# Substitutions in a minibinder against a cupin domain

The target is a cupin type-2 domain-containing protein from Pseudomonadota: MSDCKNHENTCNAKKGTHFTAYESGSRKDWPAHTVELPGLGEIPGKHFLKAMLGFTGCEISINSMASGAGMPIYHQHQQNEEIYIFIQGKGQLQVDGEVIVVQEGTIVRIAPNGERTWRNNSNEPLLYIIVQVRENSLNQYGLGDAKVPDKAVVWPS

The starting binder has 85 residues: GSVIRRASRLLTKLLREIIENEDNEDGQKEAIRKFFDSDELKEVLKELEENPEFKSNSVFQVLKKFQGKEPDDILEYLDFFLQTF

Modelled complex:
């Protein structure tokens, strides 16, 4: 295995007791991300973060879809909602037959039963992040989840 | 009809069967073997390969990656494909 092109969770990561920090590179590097599948070779334009960083509450993928490409089927989820965050390029997302033009800054939440597919009908790469998380799972947040240590903030030199 | 629509229908049918057999890996592998042995798929793939306009088509690209592969490898790819959701 070369250069951690698969979903190995220790490559290119800085770890502390309560964190893992991973450098995914600049957006120009995203089309070169791959997932290696034995017997089928490398699949470009996709990188899963859950295993790499140790997520327990969601999956996040970093995605690049080439010009003219698209998802070949519709699909839904049973329990998970998804948030699509489009950061570069343009394309189309279809949910329950309704077409949404997507571009840099478009954010779409899709409920589990939403029948979706999407494509890059442009001539440049479409870059996006997908967050997959169980619907109704954020039950403790804000003041209900925060603690404030008794110490002043200090930044080294 | 449209060869792309036929290809999409065939892929959809396979994925639905694999999901229906989620607790039965042998059934999933058998569904994959039957899918790639079918005359309909062979006709669809031949038609797609013969027409350059479909060279970059996403359904065709998925089906091409499966040609000549073992069911275990195809199942792993389909699991990956579903994770892109």
């Amino acid at each position: 295995m070369s250069d951690c092109k698969n979903h190995e969770n220790t490559c290119n990561a800085k770890k502390g007791t309560h964190f893992t920090a991973y450098e995914s590179g600049s957006r120009k590097d995203w089309p070169a991300h791959t997932v290696e599948l034995p017997g089928l070779g490398e699949i470009p334009g996709k990188h899963f973060l859950k295993a790499m960083l140790g997520f327990t509450g969601c999956e996040i993928s970093i995605n690049s879809m080439a010009s003219g490409a698209g998802m070949p089927i519709y699909h839904q989820h049973q329990q998970n909602e998804e948030i699509y965050i489009f950061i570069q390029g343009k394309g189309q997302l279809q949910v329950d037959g309704e077409v949404i033009v997507v571009q840099e800054g478009t954010i779409v939440r899709i409920a589990p039963n939403g029948e979706r597919t999407w494509r890059n009908n442009s001539n440049e790469p479409l870059l996006y992040i997908i967050v997959q998380v169980r619907e109704n799972s954020l039950n403790q947040y804000g003041l209900g989840d925060a603690k404030v240590p008794d110490k002043a903030v200090v930044w080294p030199s | 009809g449209s060869v792309i629509r036929r290809a999409s229908r065939l892929l959809t049918k396979l994925l639905r069967e694999i999901i229906e057999n989620e607790d039965n890996e042998d059934g999933q592998k058998e569904a994959i073997r039957k899918f790639f042995d079918s005359d309909e798929l062979k006709e669809v793939l031949k038609e797609l390969e013969e027409n350059p306009e479909f060279k970059s088509n996403s359904v065709f690209q998925v089906l091409k990656k499966f040609q000549g592969k073992e069911p275990d490898d195809i199942l792993e790819y389909l699991d990956f494909f579903l994770q892109t959701f």

The target site includes a largely hydrophobic strand surface (Val35, Leu37, Leu40, Ile43, Phe48) and a loop running from Gly70 to His77. Binder helices 1 and 4 meet this loop, and helix 5 spans both regions. All structures and binding outcomes here are computed, not measured. The baseline is the best design so far, and substitutions are always in the binder.

## Leu11 to Trp, Tyr77 to Arg

Q: Leu11 touches target Pro72 and Ile73; Tyr77 touches target Leu37, Leu40 and Ile43. Should I expect these substitutions to leave binding intact, or change it?

A: Change it, for the worse, in the prediction. No reliable pose emerges. Tryptophan may crowd the loop, or arginine may bring charge onto a hydrophobic surface.

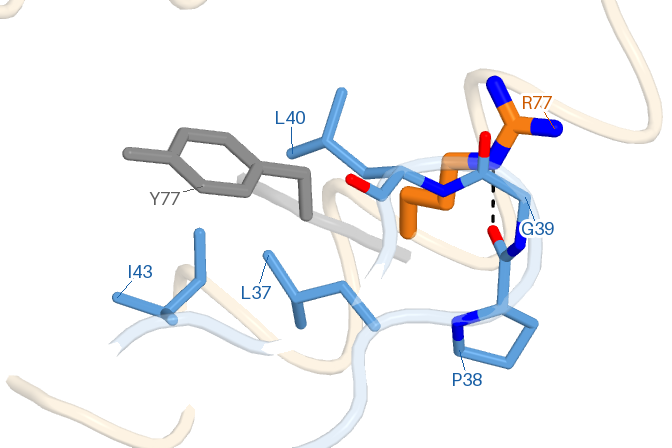
Tyr77 to Arg near target Leu37, Leu40 and Ile43, with the old side chain gray, the new orange and target residues blue. Here and below, any dashes link polar atoms that lie close in one sampled model; the discussion ignores those that don't recur across predictions.

## Leu11 to Glu, Ser56 to Lys, Asp73 to Glu

Q: Leu11 rests on target Pro72 and Ile73, while Ser56 grazes target Gly68 and Asp73 grazes target residues 38–40. Do these substitutions hurt binding?

A: Yes, predicted binding suffers. The placement becomes uncertain, perhaps because glutamate at 11 suits its nonpolar neighbors poorly.

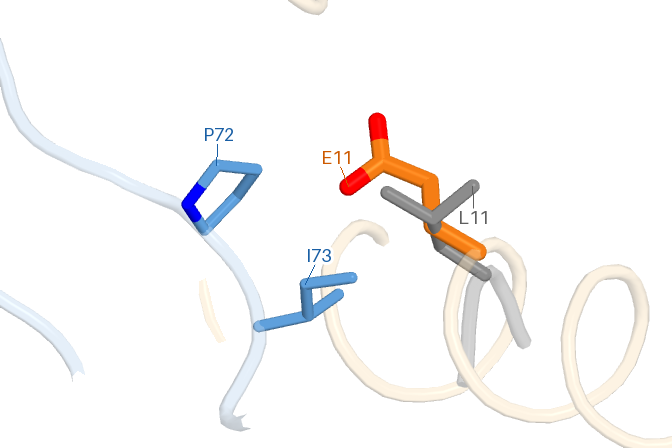
Leu11 to Glu beside target Pro72 and Ile73.

## Leu11 to Pro, Val62 to Ile, Phe85 to Lys

Q: Leu11 contacts target Pro72, which Val62 only brushes; Phe85 contacts target Met71, Ile73, His75 and His77. Will these substitutions let the binder engage more strongly?

A: No, less strongly, as modelled. There is no dependable pose; proline may disrupt helix 1.

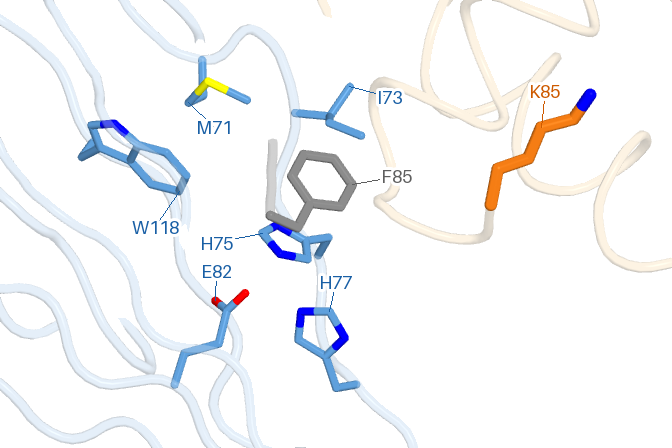
Phe85 to Lys, laid onto the baseline's pose, near target Met71, Ile73, His75 and His77.

## Ser8 to Glu, Tyr77 to Trp

Q: Ser8 hydrogen-bonds to target Pro72's backbone, and Tyr77 covers target Leu37, Leu40 and Ile43. Are these substitutions likely to reinforce the interaction?

A: No, they are predicted to undermine it. The binder finds no convincing position, possibly because tryptophan is too bulky here.

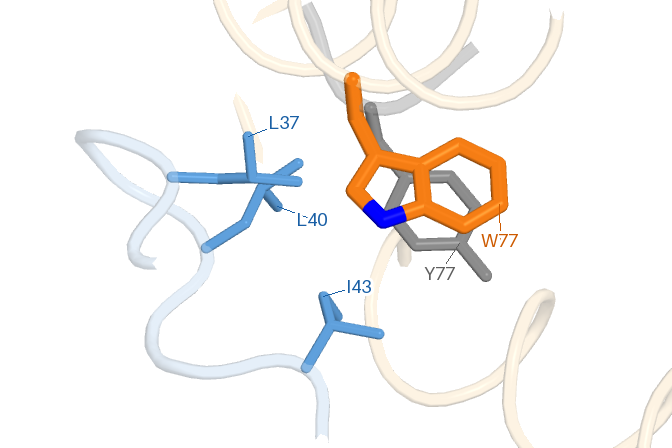
Tyr77 to Trp near target Leu37, Leu40 and Ile43.

## Gln83 to Arg, Thr84 to Asn, Phe85 to Ser

Q: Gln83 touches target Phe48, Thr84 target Lys46, and Phe85 the target loop. Should I expect binding to hold steady or change?

A: Predicted binding changes for the better, making this the baseline. Arg83 keeps target Phe48 and adds a backbone hydrogen bond to target Gln132. Asn84 hydrogen-bonds to target Lys46 and Ser61, and Ser85's backbone to target His75, His77, Glu82 and Arg116. Losing the bulky ring may let the tail settle into this polar pocket.

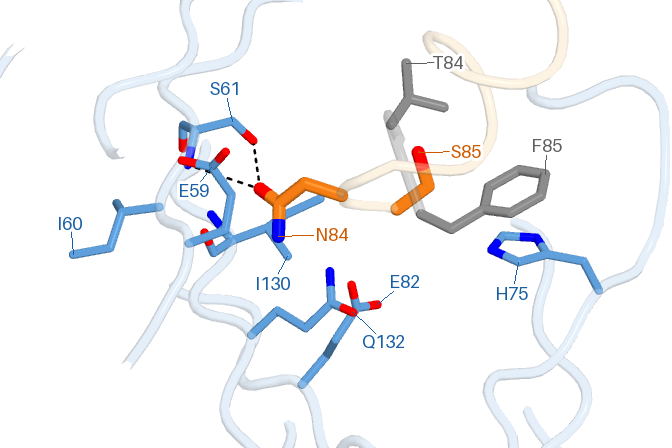
Phe85 to Ser and Thr84 to Asn near target Ser61, His75, Glu82 and Gln132.

## Glu76 to Leu, Phe81 to Trp, Leu82 to Phe

Q: Glu76 contacts target Pro38, Phe81 target residues 71–73, and Leu82 target His75. Do these substitutions hurt binding?

A: No, computed binding is essentially unchanged, and the baseline stays. Those contacts persist and Phe82 adds target Ile73, so extra bulk seems tolerated but unrewarded.

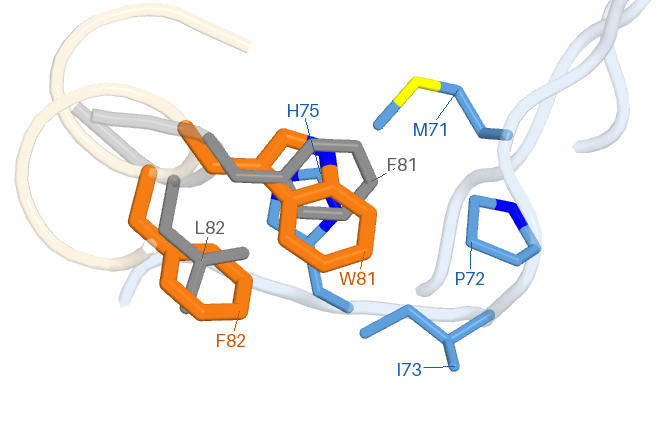
Phe81 to Trp and Leu82 to Phe beside target Met71, Pro72, Ile73 and His75.

## Asp73 to His, Phe81 to Met

Q: Asp73 touches target Gly39, and Phe81 target residues 71–73. Will this design engage more strongly?

A: Yes, far more strongly in the prediction, and it becomes the baseline. His73 adds target Pro38, Met81 keeps target Met71 and Pro72, and binder Ser85 reaches target Trp118. Histidine's ring may suit the proline, or flexible methionine may ease the tail's fit; their contributions cannot be separated.

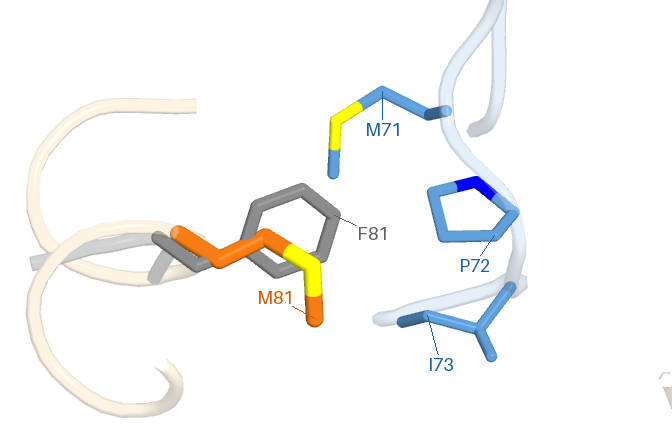
Phe81 to Met beside target Met71, Pro72 and Ile73.

## Lys69 to Asn, Arg83 to Gly

Q: Lys69 lies against target Leu40, and Arg83 against target Phe48. Are these substitutions likely to reinforce the interaction?

A: No, they are expected to weaken it. Asn69 hardly reaches the target, and Gly83 keeps the backbone bond but loses target Phe48. Both long side chains probably supply useful packing.

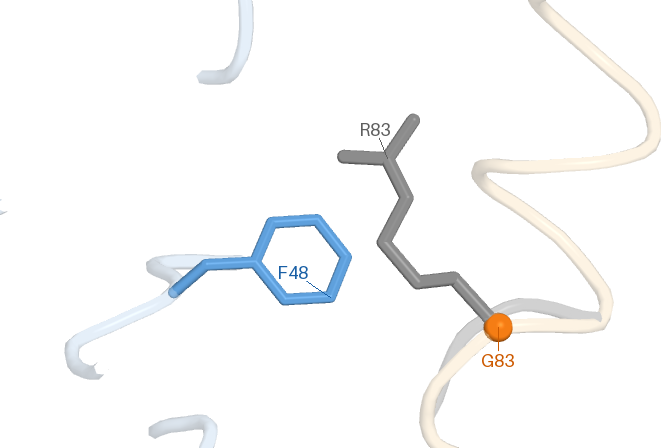
Arg83 to Gly near target Phe48.

## Glu76 to Val, Tyr77 to Met

Q: Glu76 touches target Pro38, and Tyr77 target Leu37 and Leu40. Should I expect binding to remain intact?

A: No, modelled binding is much worse. Val76 only skims the target, and Met77 retains just target Leu40. Methionine may cover less than tyrosine, and valine favors helices poorly.

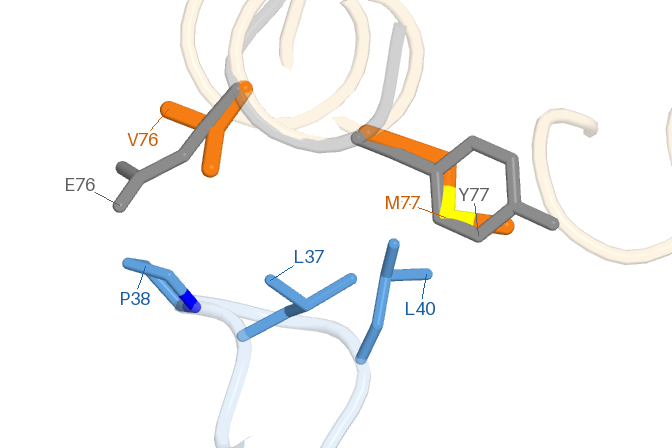
Tyr77 to Met and Glu76 to Val near target Leu37, Pro38 and Leu40.

## Leu15 to Ile, Phe80 to Ile

Q: Leu15 contacts target Ile73; Phe80 contacts target Val35, Leu37, Ile43, Lys46 and Phe48. Do these substitutions hurt binding?

A: No, predicted binding is about the same, so the baseline stands. Ile15 keeps its partner. Ile80 loses target Leu37 and Lys46, but binder Glu76 picks up the leucine, perhaps compensating.

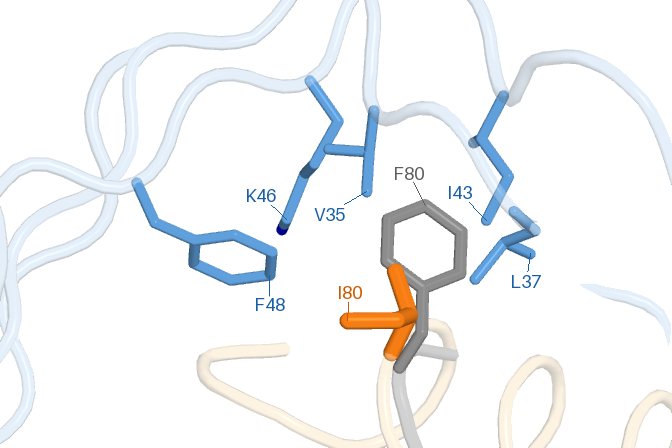
Phe80 to Ile among target Val35, Leu37, Ile43, Lys46 and Phe48.

## Leu11 to Arg, Lys69 to Arg

Q: Leu11 touches target Pro72 and Ile73, and Lys69 target Leu40. Will two arginines engage more strongly?

A: No, far less strongly, by prediction. They hydrogen-bond to the backbones of target Pro72 and Gly39 but abandon target Ile73 and Leu40, and binder helix 4 loses packing. The bonds apparently cannot repay those losses.

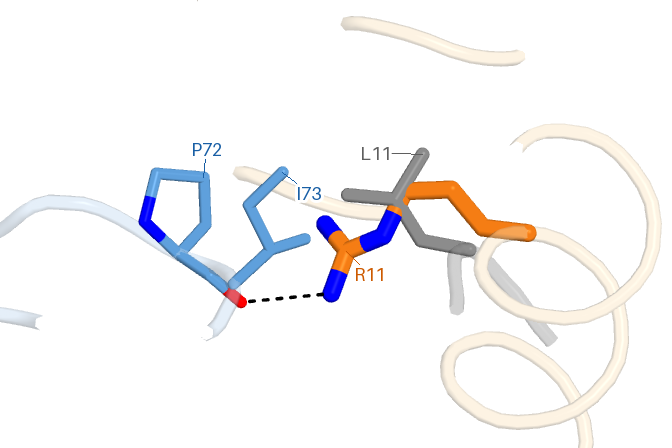
Leu11 to Arg beside target Pro72 and Ile73.

## Ser8 to Leu, Arg83 to Met

Q: Ser8 now just grazes target Pro72, while Arg83 contacts target Phe48 and Gln132. Is the interaction likely to be reinforced?

A: No, it is predicted to be badly undermined. Leu8 rests on the proline and Met83 keeps both partners, but binder Ser58 and Val59 lose packing against the loop. Leucine may displace them.

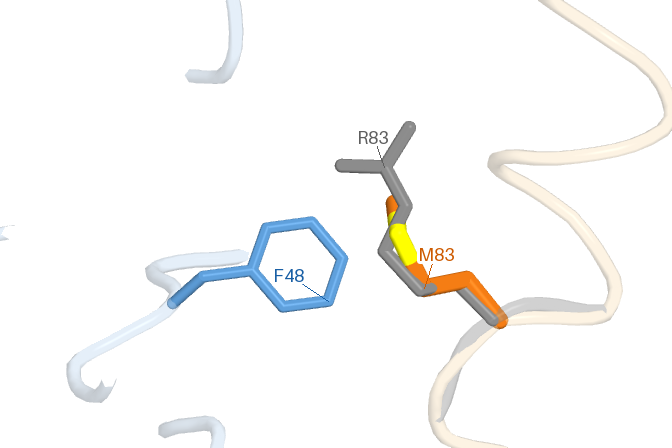
Arg83 to Met near target Phe48.

## Leu11 to Val, Leu15 to Val, Val62 to Glu

Q: Both leucines touch target Ile73, and Leu11 and Val62 touch target Pro72. Should I expect binding to stay intact, or change?

A: Computed binding changes for the worse. The valines keep target Ile73, but positions 11 and 62 both leave the proline, probably thinning its hydrophobic cover.

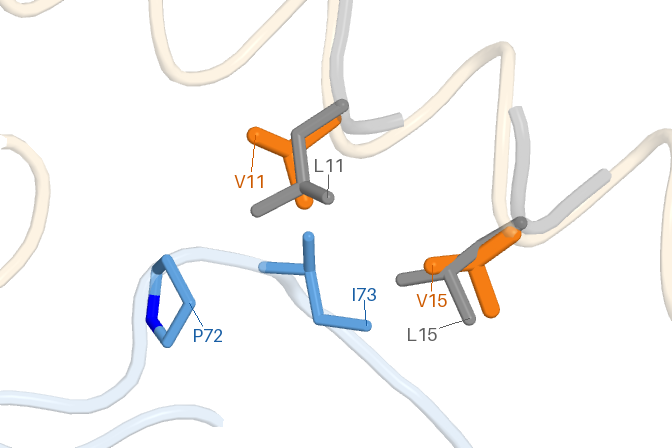
Leu11 to Val and Leu15 to Val beside target Pro72 and Ile73.

## Ser8 to Glu, Lys65 to Arg

Q: Ser8 brushes target Pro72, and Lys65 touches target Ile43. Do these substitutions hurt binding?

A: No, they help predicted binding, and both enter the baseline. Glu8 takes over the proline contact from binder Leu11, while Arg65 keeps target Ile43. These small shifts leave the gain unexplained. Glu8's earlier setback may have come from the accompanying Trp77.

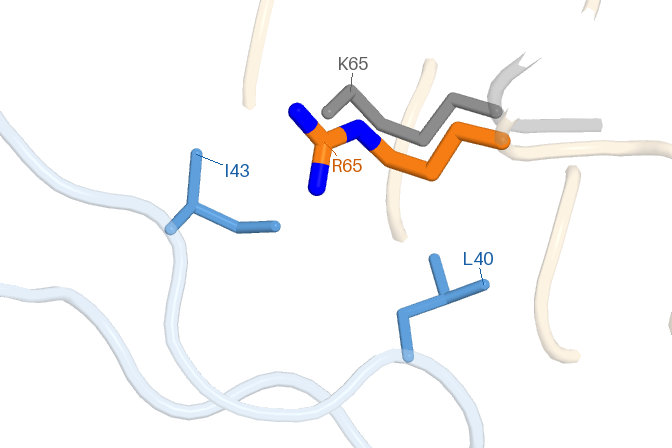
Lys65 to Arg near target Leu40 and Ile43.

## Thr12 to Ser, Lys29 to Ile, Phe80 to Leu

Q: Thr12 grazes target Ile73, Lys29 has no lasting contact, and Phe80 covers the strand surface. Will this design engage more strongly?

A: No, about as strongly in the model, leaving the baseline in place. Ser12 and Ile29 remain peripheral. Leu80 keeps target Val35, Ile43 and Phe48, suggesting that a ring is optional.

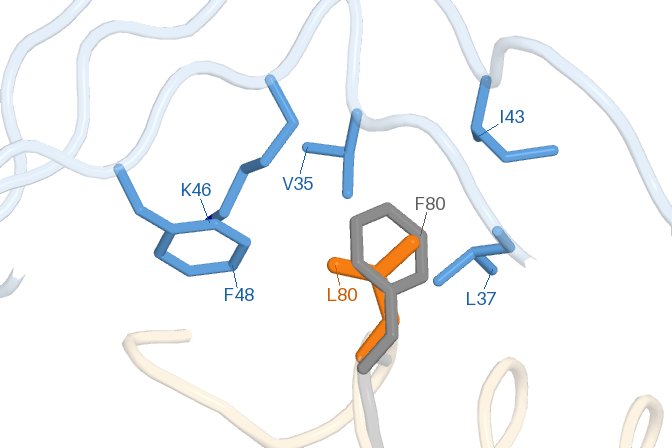
Phe80 to Leu among target Val35, Leu37, Ile43, Lys46 and Phe48.

## Glu8 to Ile, Phe80 to Ile

Q: Glu8 contacts target Pro72, and Phe80 the strand surface. Are two isoleucines likely to reinforce the interaction?

A: No, the predicted interaction is far weaker. Ile8 scarcely meets the proline, and Ile80 loses target Ile43 and Lys46. Since Ile80 is tolerated in an earlier design, Ile8 is the likelier cause.

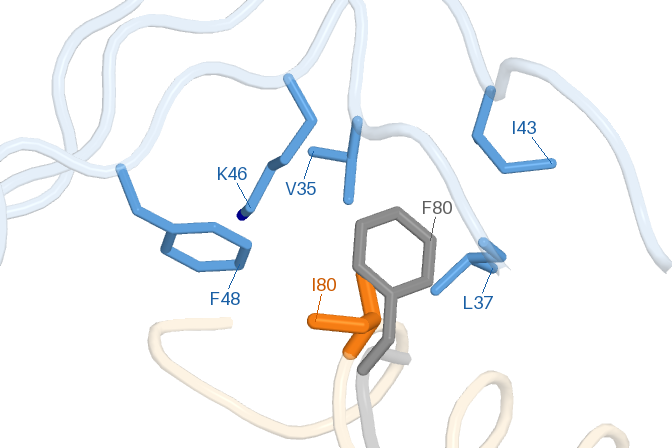
Phe80 to Ile near target Val35, Leu37, Ile43, Lys46 and Phe48.

## Glu76 to Arg, Leu82 to Phe, Arg83 to Pro

Q: Glu76 touches target Pro38, Leu82 target His75, and Arg83 target Phe48 and Gln132. Should I expect binding to hold, or change?

A: Predicted binding becomes much worse. No trustworthy pose remains; proline may distort the end of helix 5 and misdirect the tail.

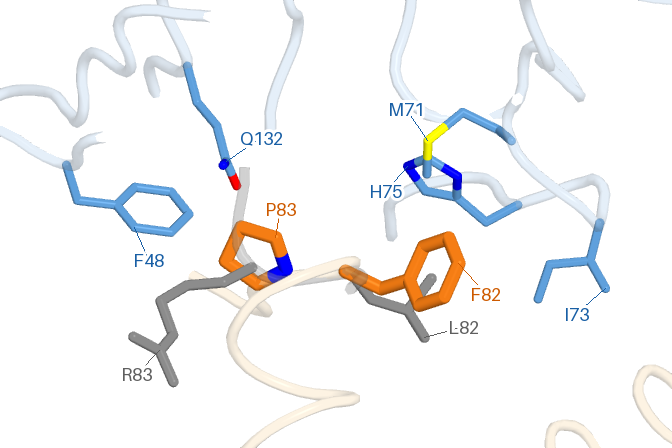
Leu82 to Phe and Arg83 to Pro near target Phe48, His75 and Gln132.

## Leu41 to Phe, Asp72 to Glu

Q: Neither binder residue steadily contacts the target. Do these substitutions hurt binding?

A: No, computed binding is essentially unchanged, and the baseline remains. Both stay off the interface, which probably explains why.

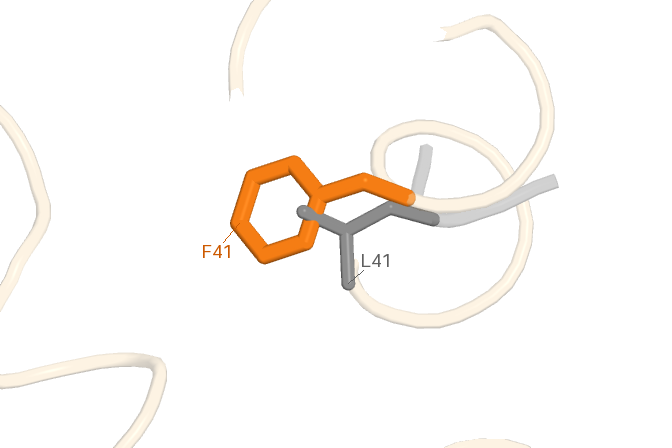
Leu41 to Phe, with no target residue close enough to draw.

## What this target wants

The best design carries Glu8, Arg65, His73, Met81, Arg83, Asn84 and Ser85. Its interface is confidently modelled, and its predicted binding is far better than the start's: GSVIRRAERLLTKLLREIIENEDNEDGQKEAIRKFFDSDELKEVLKELEENPEFKSNSVFQVLKRFQGKEPDHILEYLDFMLRNS

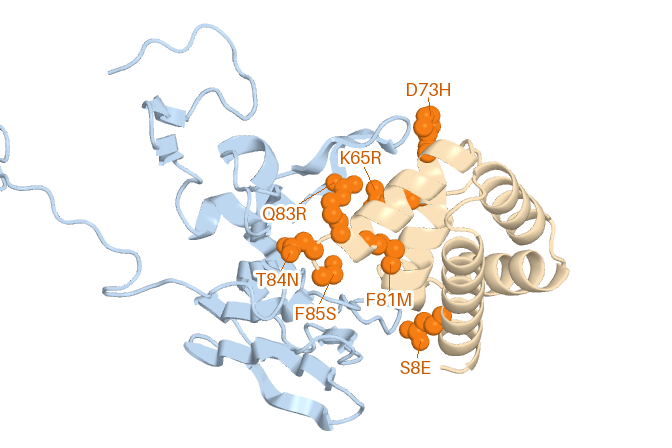
The whole complex, target pale blue and binder pale orange, with side chains that differ from the start as orange spheres.

The predictions favor a polar binder tail, Arg83–Asn84–Ser85, hydrogen-bonding to target residues including Ser61, Glu82, Arg116 and Gln132. Over the hydrophobic strands, they favor binder Tyr77 and a sizable hydrophobe at 80, flanked by long side chains at 65 and 69, with His73 beside target Pro38. Against the target loop, they favor binder Leu11, leucine or isoleucine at 15, Met81 and Glu8.

They disfavor designs that replace binder Leu11 or Tyr77, put leucine or isoleucine at 8, or introduce proline into the contacting helices. Because every substitution comes with others, these preferences remain inferences.